Engineer: The target is RsfS, a bacterial ribosomal silencing factor. What is the site like?

Analyst: It is a stretch of beta sheet bordered by loops and helices, mixing hydrophobic and charged side chains. Every structure and change in binding discussed here is computed rather than measured.

Engineer: The target sequence is: MTESFPRNLPLTINPVSSPKTDTEATSKNLALTIAEAALDRKAVEIILLNVAEISSLADYFVMMTGYSKVQVRAIADAIQGQVEIDWQRRPIRTEGKAEGTWVLQDYGDVIVHIMMPREREFYNLEAFWGHAERISLPNAENVGS

The starting minibinder, 70 residues long, is: LEELEREYARLAEELQRVMQRLEELLENTDGSRESVRAIMDAQIAIGIVGERVLRARRRVDEARRRAAQQ

Modelled complex:
Amino acid sequence: MTESFPRNLPLTINPVSSPKTDTEATSKNLALTIAEAALDRKAVEIILLNVAEISSLADYFVMMTGYSKVQVRAIADAIQGQVEIDWQRRPIRTEGKAEGTWVLQDYGDVIVHIMMPREREFYNLEAFWGHAERISLPNAENVGS
Amino acid sequence: LEELEREYARLAEELQRVMQRLEELLENTDGSRESVRAIMDAQIAIGIVGERVLRARRRVDEARRRAAQQ
Repeated sequence: MTESFPRNLPLTINPVSSPKTDTEATSKNLALTIAEAALDRKAVEIILLNVAEISSLADYFVMMTGYSKVQVRAIADAIQGQVEIDWQRRPIRTEGKAEGTWVLQDYGDVIVHIMMPREREFYNLEAFWGHAERISLPNAENVGS
Repeated sequence: LEELEREYARLAEELQRVMQRLEELLENTDGSRESVRAIMDAQIAIGIVGERVLRARRRVDEARRRAAQQ
């Protein structure tokens, strides 16, 4: 529902995080904040999948690649820091950070996967969501090729 | 039409069950590689079932459109 719908519909989570009343635009903008923070830390292959049409749990899945355990952890930290600054939100849960080969950050309406290349190639989530709107961000993966 | 709507409803229920499984995996994760793997597997399953749901929905929409032309 669009323009005729009241903007002050109840949010499903933390209504104090923003005065925004457009729930899908809010989740998209959160996913974009995540992607921009990751890009600043040189994450590559950043893909946002709009899953809201199918999923009642999450609105976006965000995948990205880091080339070392140190970089994956740094990306995760940058995302968490920027989201806390801009949205005053923290992940409900974060998994895999100590290992660093694959970090998951669960924000509820957005689920983030930060993976090293082997993990990203083996777990190709976006291949099974070909029907979802995808937003690809520019990346600099061409440096090594 | 009614059979297409029933198939859509069945697939939607299957999608809801896989969504519930993902929620449970997220709540009960222990941070292990096996736990993170299970979360990813559930997300893949949702994508697969979701494609079937969207296809079934398109079939219902098309059948309704044809019925409206009569």

Round one tries L54H on the binder. How does it compare?

Analyst: The start, our first reference, has no reliable pose, so Leu54's partners are unknown. The mutation underperforms in silico. Its pose is also uncertain, leaving no contacts to explain why.

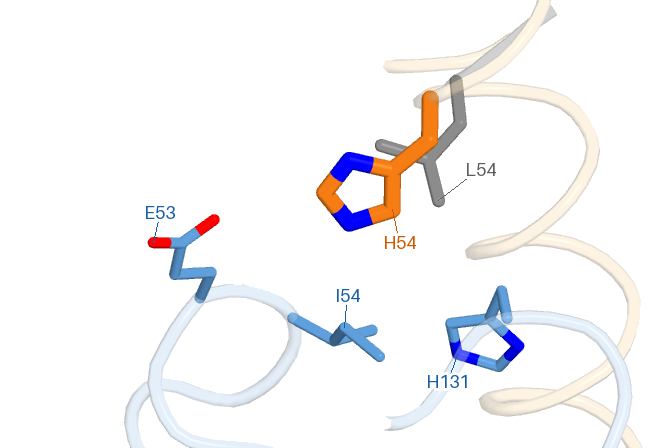
L54H near target Glu53, Ile54 and His131, with the old side chain gray, the new one orange and target residues blue. Only one of the repeated predictions is pictured each time, with dashes for its possible hydrogen bonds; some don't hold up in repeat predictions, and the text doesn't count them.

Engineer: What about reversing a charge with E51R?

Analyst: Binder Glu51 has no known partners either. Arginine underperforms the reference, again without a dependable pose to suggest a reason.

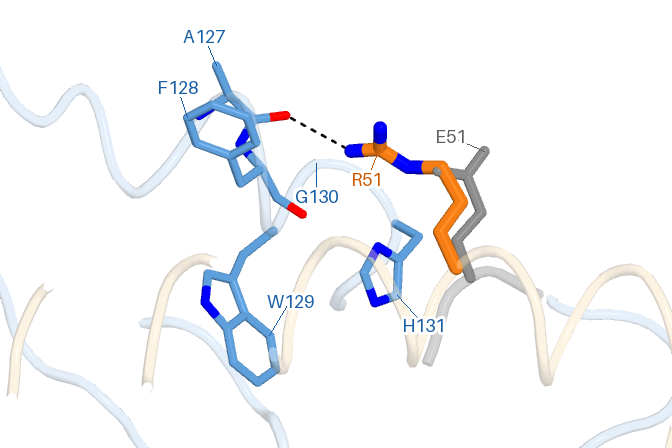
E51R near target Phe128, Trp129 and His131.

Engineer: Round three combines V36A, Q43M and L54N, all in the binder's second helix.

Analyst: The original contacts are unknown, and the combination underperforms. The binder still cannot be placed reliably, and no mutation can be singled out.

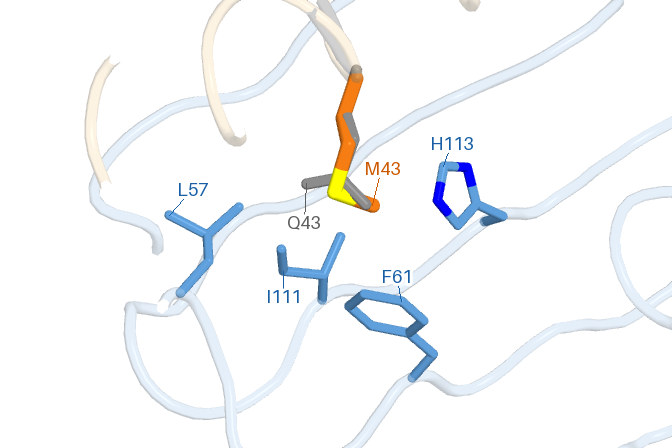
Q43M near target Phe61, Ile111 and His113, with the old binder overlaid on the new pose.

Engineer: And V36L alone, lengthening a valine whose contacts are unknown?

Analyst: It outperforms the start by a wide margin in silico and becomes the reference. A credible pose appears, with binder Leu36 against target Trp102 and Leu104. The extra carbon probably lets it reach this hydrophobic patch on the sheet.

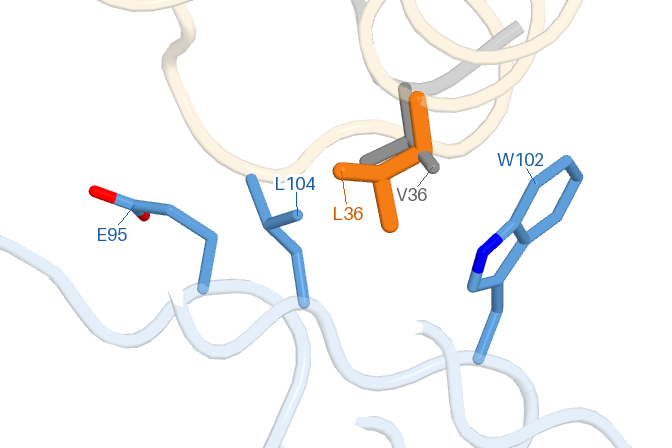
V36L near target Glu95, Trp102 and Leu104.

Engineer: Thr29, in the binder's loop, rests against target Glu95. What does T29N do?

Analyst: It underperforms. Asn29 still meets Glu95, and binder Ile48 gains contact with target Phe128, so the contacts do not account for the decline.

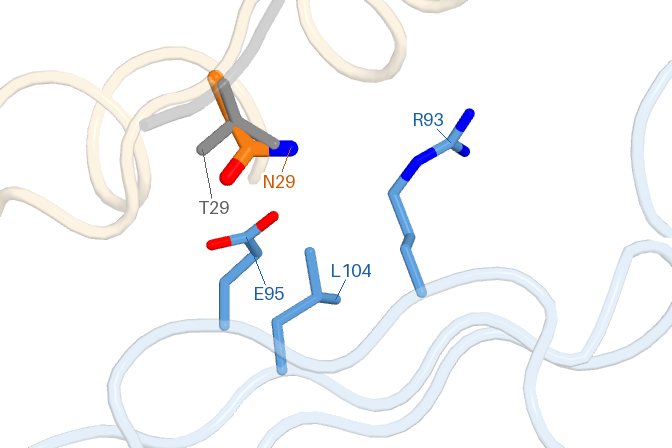
T29N near target Arg93, Glu95 and Leu104.

Engineer: In the binder's first helix, Leu22 lies against target Leu57. How does L22I fare?

Analyst: The variant underperforms badly, and its pose becomes uncertain. Isoleucine is similarly hydrophobic but branches closer to the backbone, so shape may matter here.

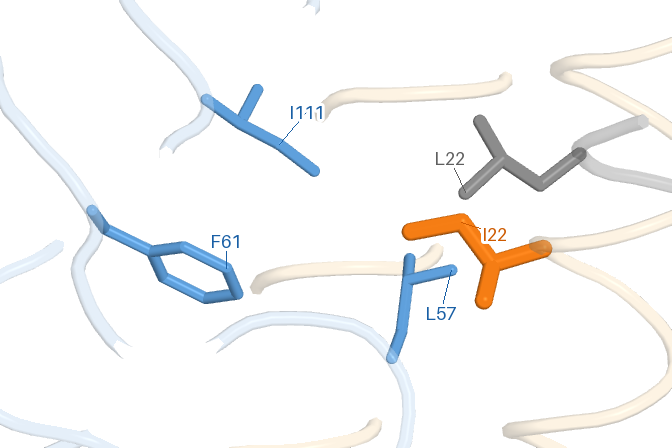
L22I near target Leu57, Phe61 and Ile111.

Engineer: Round seven brings V18L, M19N and D61E.

Analyst: Binder Met19 lies along target Ser55, Ser56 and Leu57, while Val18 and Asp61 make no lasting contact with the target. This set outperforms the reference in silico, and all three mutations carry forward. Asn19 sits against target Ser55 and hydrogen-bonds to it and to the backbone of Ile54 and Ser56. Binder Leu22 also gains target Phe61, while Leu18 and Glu61 stay unengaged. An amide suits a loop's exposed backbone, which could explain the gain, although M19N is not tested alone.

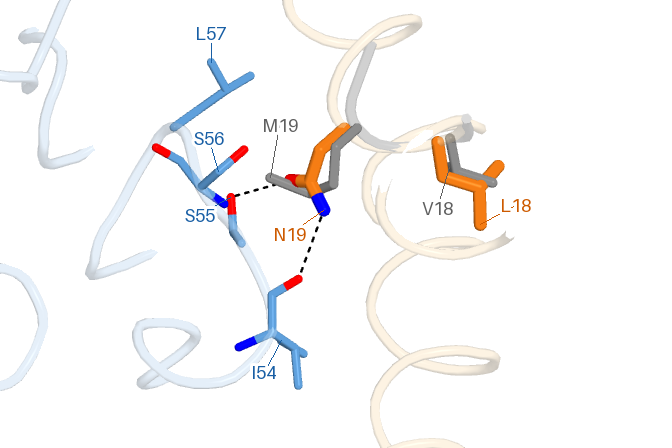
M19N and V18L with target Ile54, Ser55, Ser56 and Leu57.

Engineer: Next come L22M, I46W and L54V.

Analyst: Binder Leu22 touches target Leu57 and Phe61, Ile46 touches target Ile54, and binder Leu54 meets target Glu53 and Ile54. Together the mutations underperform heavily. Met22 keeps only Leu57, Val54 just grazes its partners, and Trp46 lies against target Val51, Ser55 and Phe61. Binder Asn19 loses its hydrogen bonds to target Ile54 and Ser55. The bulky ring may crowd that loop, though the other mutations could contribute.

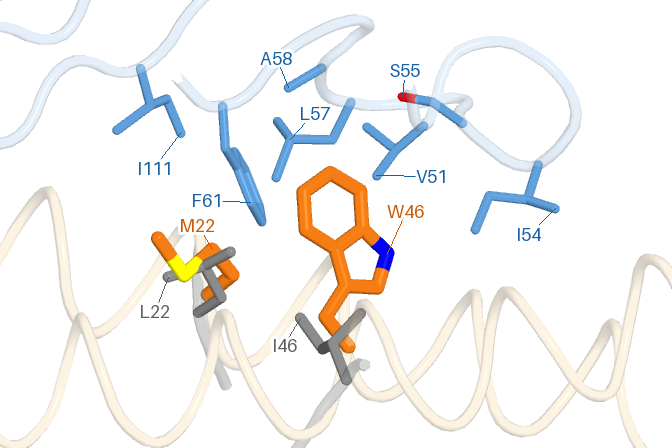
I46W and L22M near target Val51, Ser55, Leu57 and Phe61.

Engineer: How about G31Y, R33K and Q43M?

Analyst: Binder Gly31 brushes target Glu95 and Gly96, and Arg33 forms salt bridges with target Glu99 and Glu119. Gln43 rests on target Phe61 and hydrogen-bonds to His113. The trio underperforms by a large margin. Tyr31 contacts Glu95 and bonds to it through its own backbone, while Lys33 keeps the bridges and adds a hydrogen bond to target Thr101. Met43 touches target Phe61, Ile111 and His113 but lacks glutamine's hydrogen bond, one possible cost.

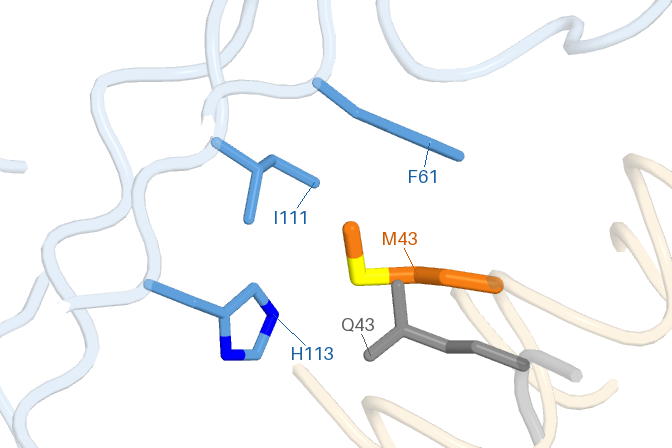
Q43M near target Phe61, Ile111 and His113.

Engineer: Binder Arg37 leans on target Trp102. Does R37K change anything?

Analyst: It is on a par in silico, so the reference stays. Lys37 also leans on Trp102, suggesting that either long side chain can cover the ring. Binder Leu22 loses target Phe61 without evident cost.

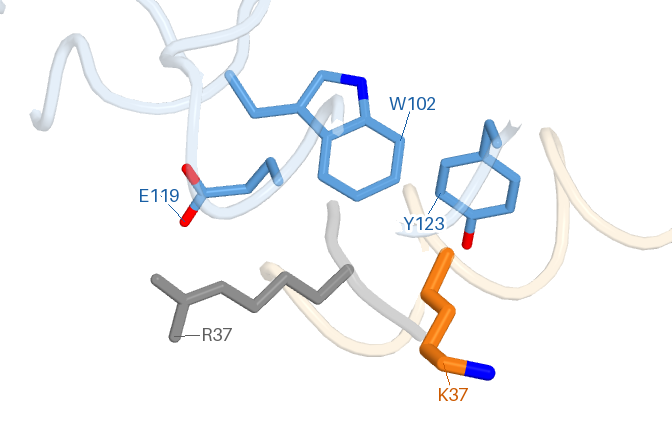
R37K near target Trp102, Glu119 and Tyr123.

Engineer: Round eleven tries I46Y, G50N and R57H.

Analyst: Binder Ile46 contacts target Ile54, which Gly50 only skims, and binder Arg57 forms a salt bridge with target Glu53. This variant greatly underperforms. Tyr46 reaches target Val51 and bonds to the Ser55 backbone, Asn50 makes only glancing contact, and His57 loses the bridge. Binder Leu26 and Ile39 gain hydrophobic contacts, but Asn19 again loses its bonds to target Ile54 and Ser55. Crowding at the loop and the missing charge pair are both plausible causes.

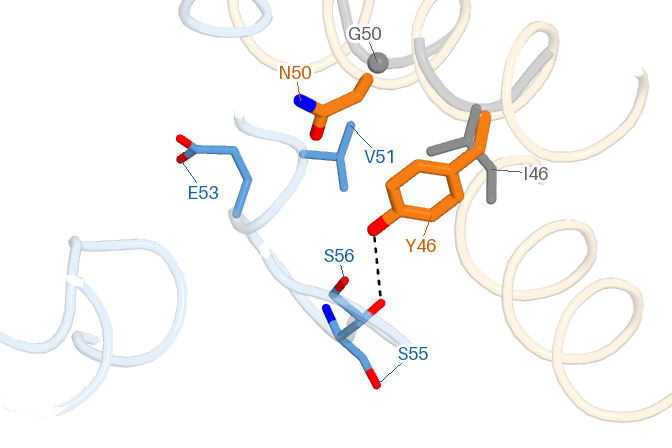
I46Y and G50N near target Val51, Glu53 and Ser55, with the old binder overlaid on the new pose.

Engineer: What does Q43M do alone, replacing the glutamine that meets target Phe61 and His113?

Analyst: On its own, it underperforms. Met43 touches both residues, but the hydrogen bond to His113 is gone, so that polar link probably matters. The drop is smaller than in round nine, suggesting the other mutations there add to the cost.

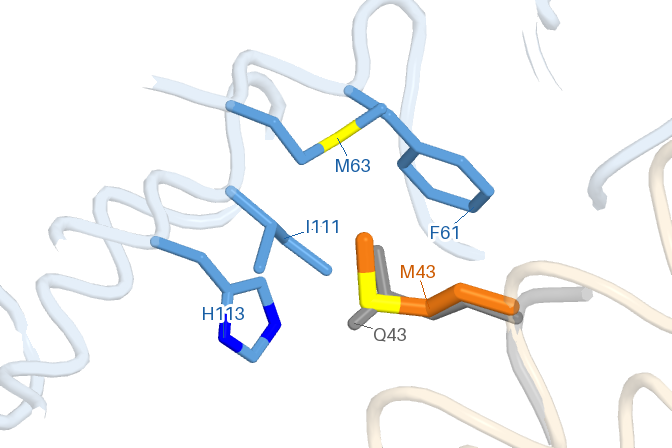
Q43M near target Phe61, Met63 and His113.

Engineer: And E23T, L26R and I39N together?

Analyst: Binder Glu23 rests against target Leu57, the Leu26 backbone bonds to target Arg93, and Ile39 lightly touches target Leu104 and His113. In silico, the set underperforms sharply. Arg26 keeps the backbone bond and adds a salt bridge to target Asp106 and a bond to the Gly108 backbone. However, Thr23 hardly reaches Leu57, and Asn39 only brushes Leu104. Poorer cover of hydrophobic surface may outweigh the new polar links.

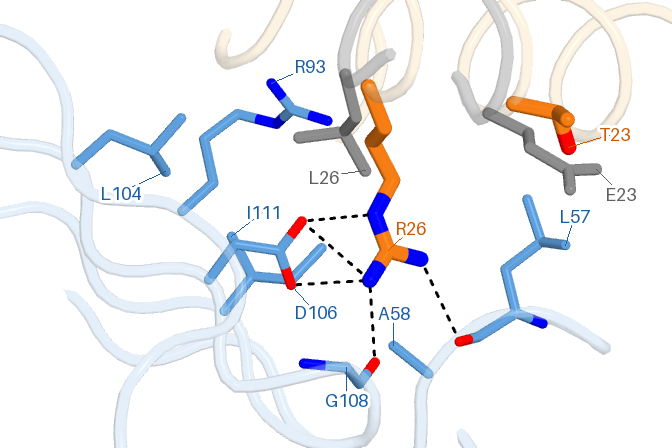
L26R and E23T near target Leu57, Arg93, Asp106 and Gly108.

Engineer: Round fourteen has E23M, L26Y and R37F, where the old residues meet target Leu57, Arg93 and Trp102, respectively.

Analyst: It strongly underperforms. Tyr26 spreads over target Leu57, Arg93, Leu104, Asp106 and Ile111, and Phe37 joins target Trp102, Phe122 and Tyr123. Meanwhile Met23 leaves Leu57 and only grazes target Ser56, and binder Leu22 loses target Phe61. Weakened contact between binder position 23 and Leu57 echoes the previous round, but neither round isolates it.

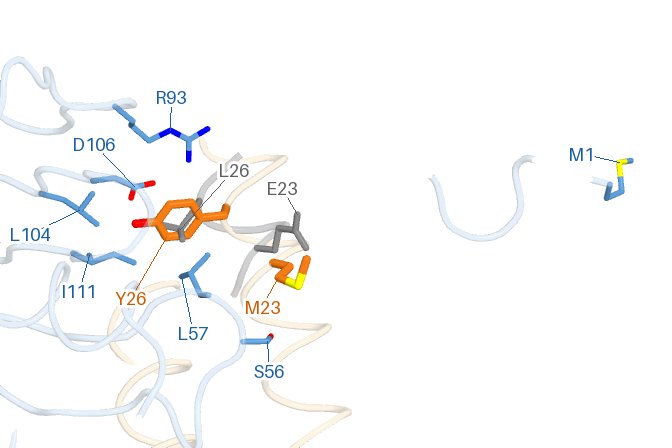
L26Y and E23M near target Ser56, Leu57, Arg93 and Asp106.

Engineer: What happens with E27Y, G31R and I46W?

Analyst: Binder Glu27 skims target Arg93, Gly31 skims target Glu95 and Gly96, and Ile46 sits against target Ile54. The mutations underperform by a wide margin, and no trustworthy pose remains. All three add bulk, so crowding is conceivable, but there are no contacts to confirm it.

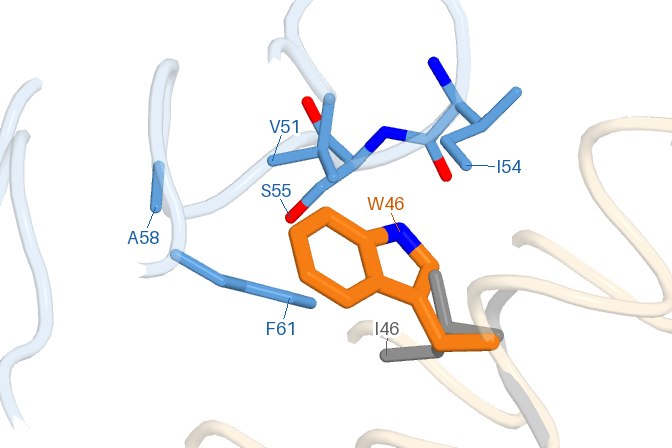
I46W near target Ile54, Ser55 and Phe61, with the variant overlaid on the earlier pose.

Engineer: And I46Q, putting an amide where isoleucine meets target Ile54?

Analyst: Glutamine underperforms. Gln46 leaves Ile54 and hydrogen-bonds to target Ser55, while binder Asn19 loses its bonds to Ser55 and the Ser56 backbone, and Leu22 loses target Phe61. The amides may compete for the loop. Like the aromatic replacements that can be placed, this one gives up Ile54 and coincides with disturbed Asn19 bonding.

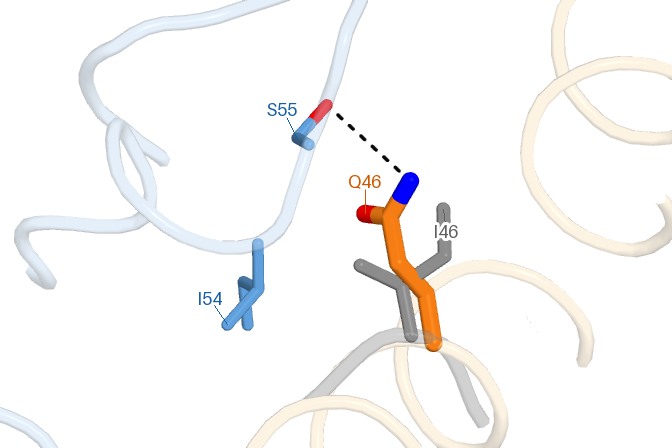
I46Q near target Ile54 and Ser55.

Engineer: Which design is best overall?

Analyst: The round seven reference, carrying V18L, M19N, V36L and D61E. It far outperforms the start in silico and has a confidently predicted interface. Its sequence is: LEELEREYARLAEELQRLNQRLEELLENTDGSRESLRAIMDAQIAIGIVGERVLRARRRVEEARRRAAQQ

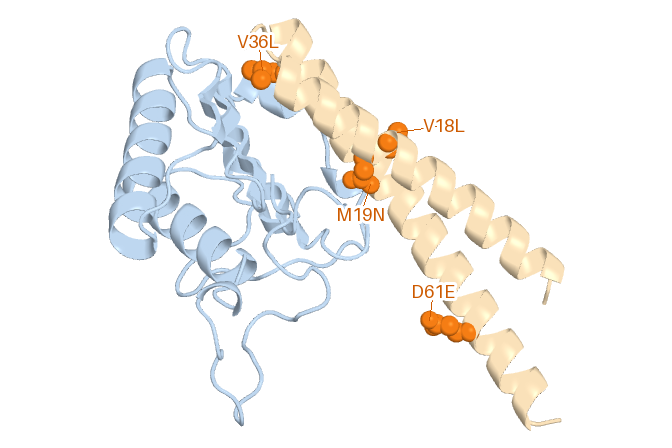
The final complex, with the target pale blue, the binder pale orange and side chains that differ from the start as orange spheres.

Engineer: So what does this target want from a binder?

Analyst: Over the sheet, the predictions favor leucine at binder position 36, reaching target Trp102 and Leu104, and glutamine at 43, bonding to target His113. Along the target loop from Glu53 to Leu57, they favor leucine at binder position 22 and a compact hydrophobic isoleucine at 46. Binder Asn19's hydrogen bonds, the packing of Glu23 and Leu54, and Arg57's salt bridge also appear useful there, though that evidence comes from combined mutations.

Elsewhere on the binder, threonine is preferred to asparagine at 29, position 37 accepts arginine or lysine, and Arg33 pairs with target Glu99 and Glu119. Binder Met40 and Ile44 cover hydrophobic surface around target Tyr123, to which binder Asp41 hydrogen-bonds, but these three are untested.

The predictions argue against beta branching at binder position 22, losing the hydrogen bond at 43, and a polar or, less certainly, aromatic residue at 46. Extra contacts alone do not ensure better predicted binding, especially when existing ones at the target loop are lost.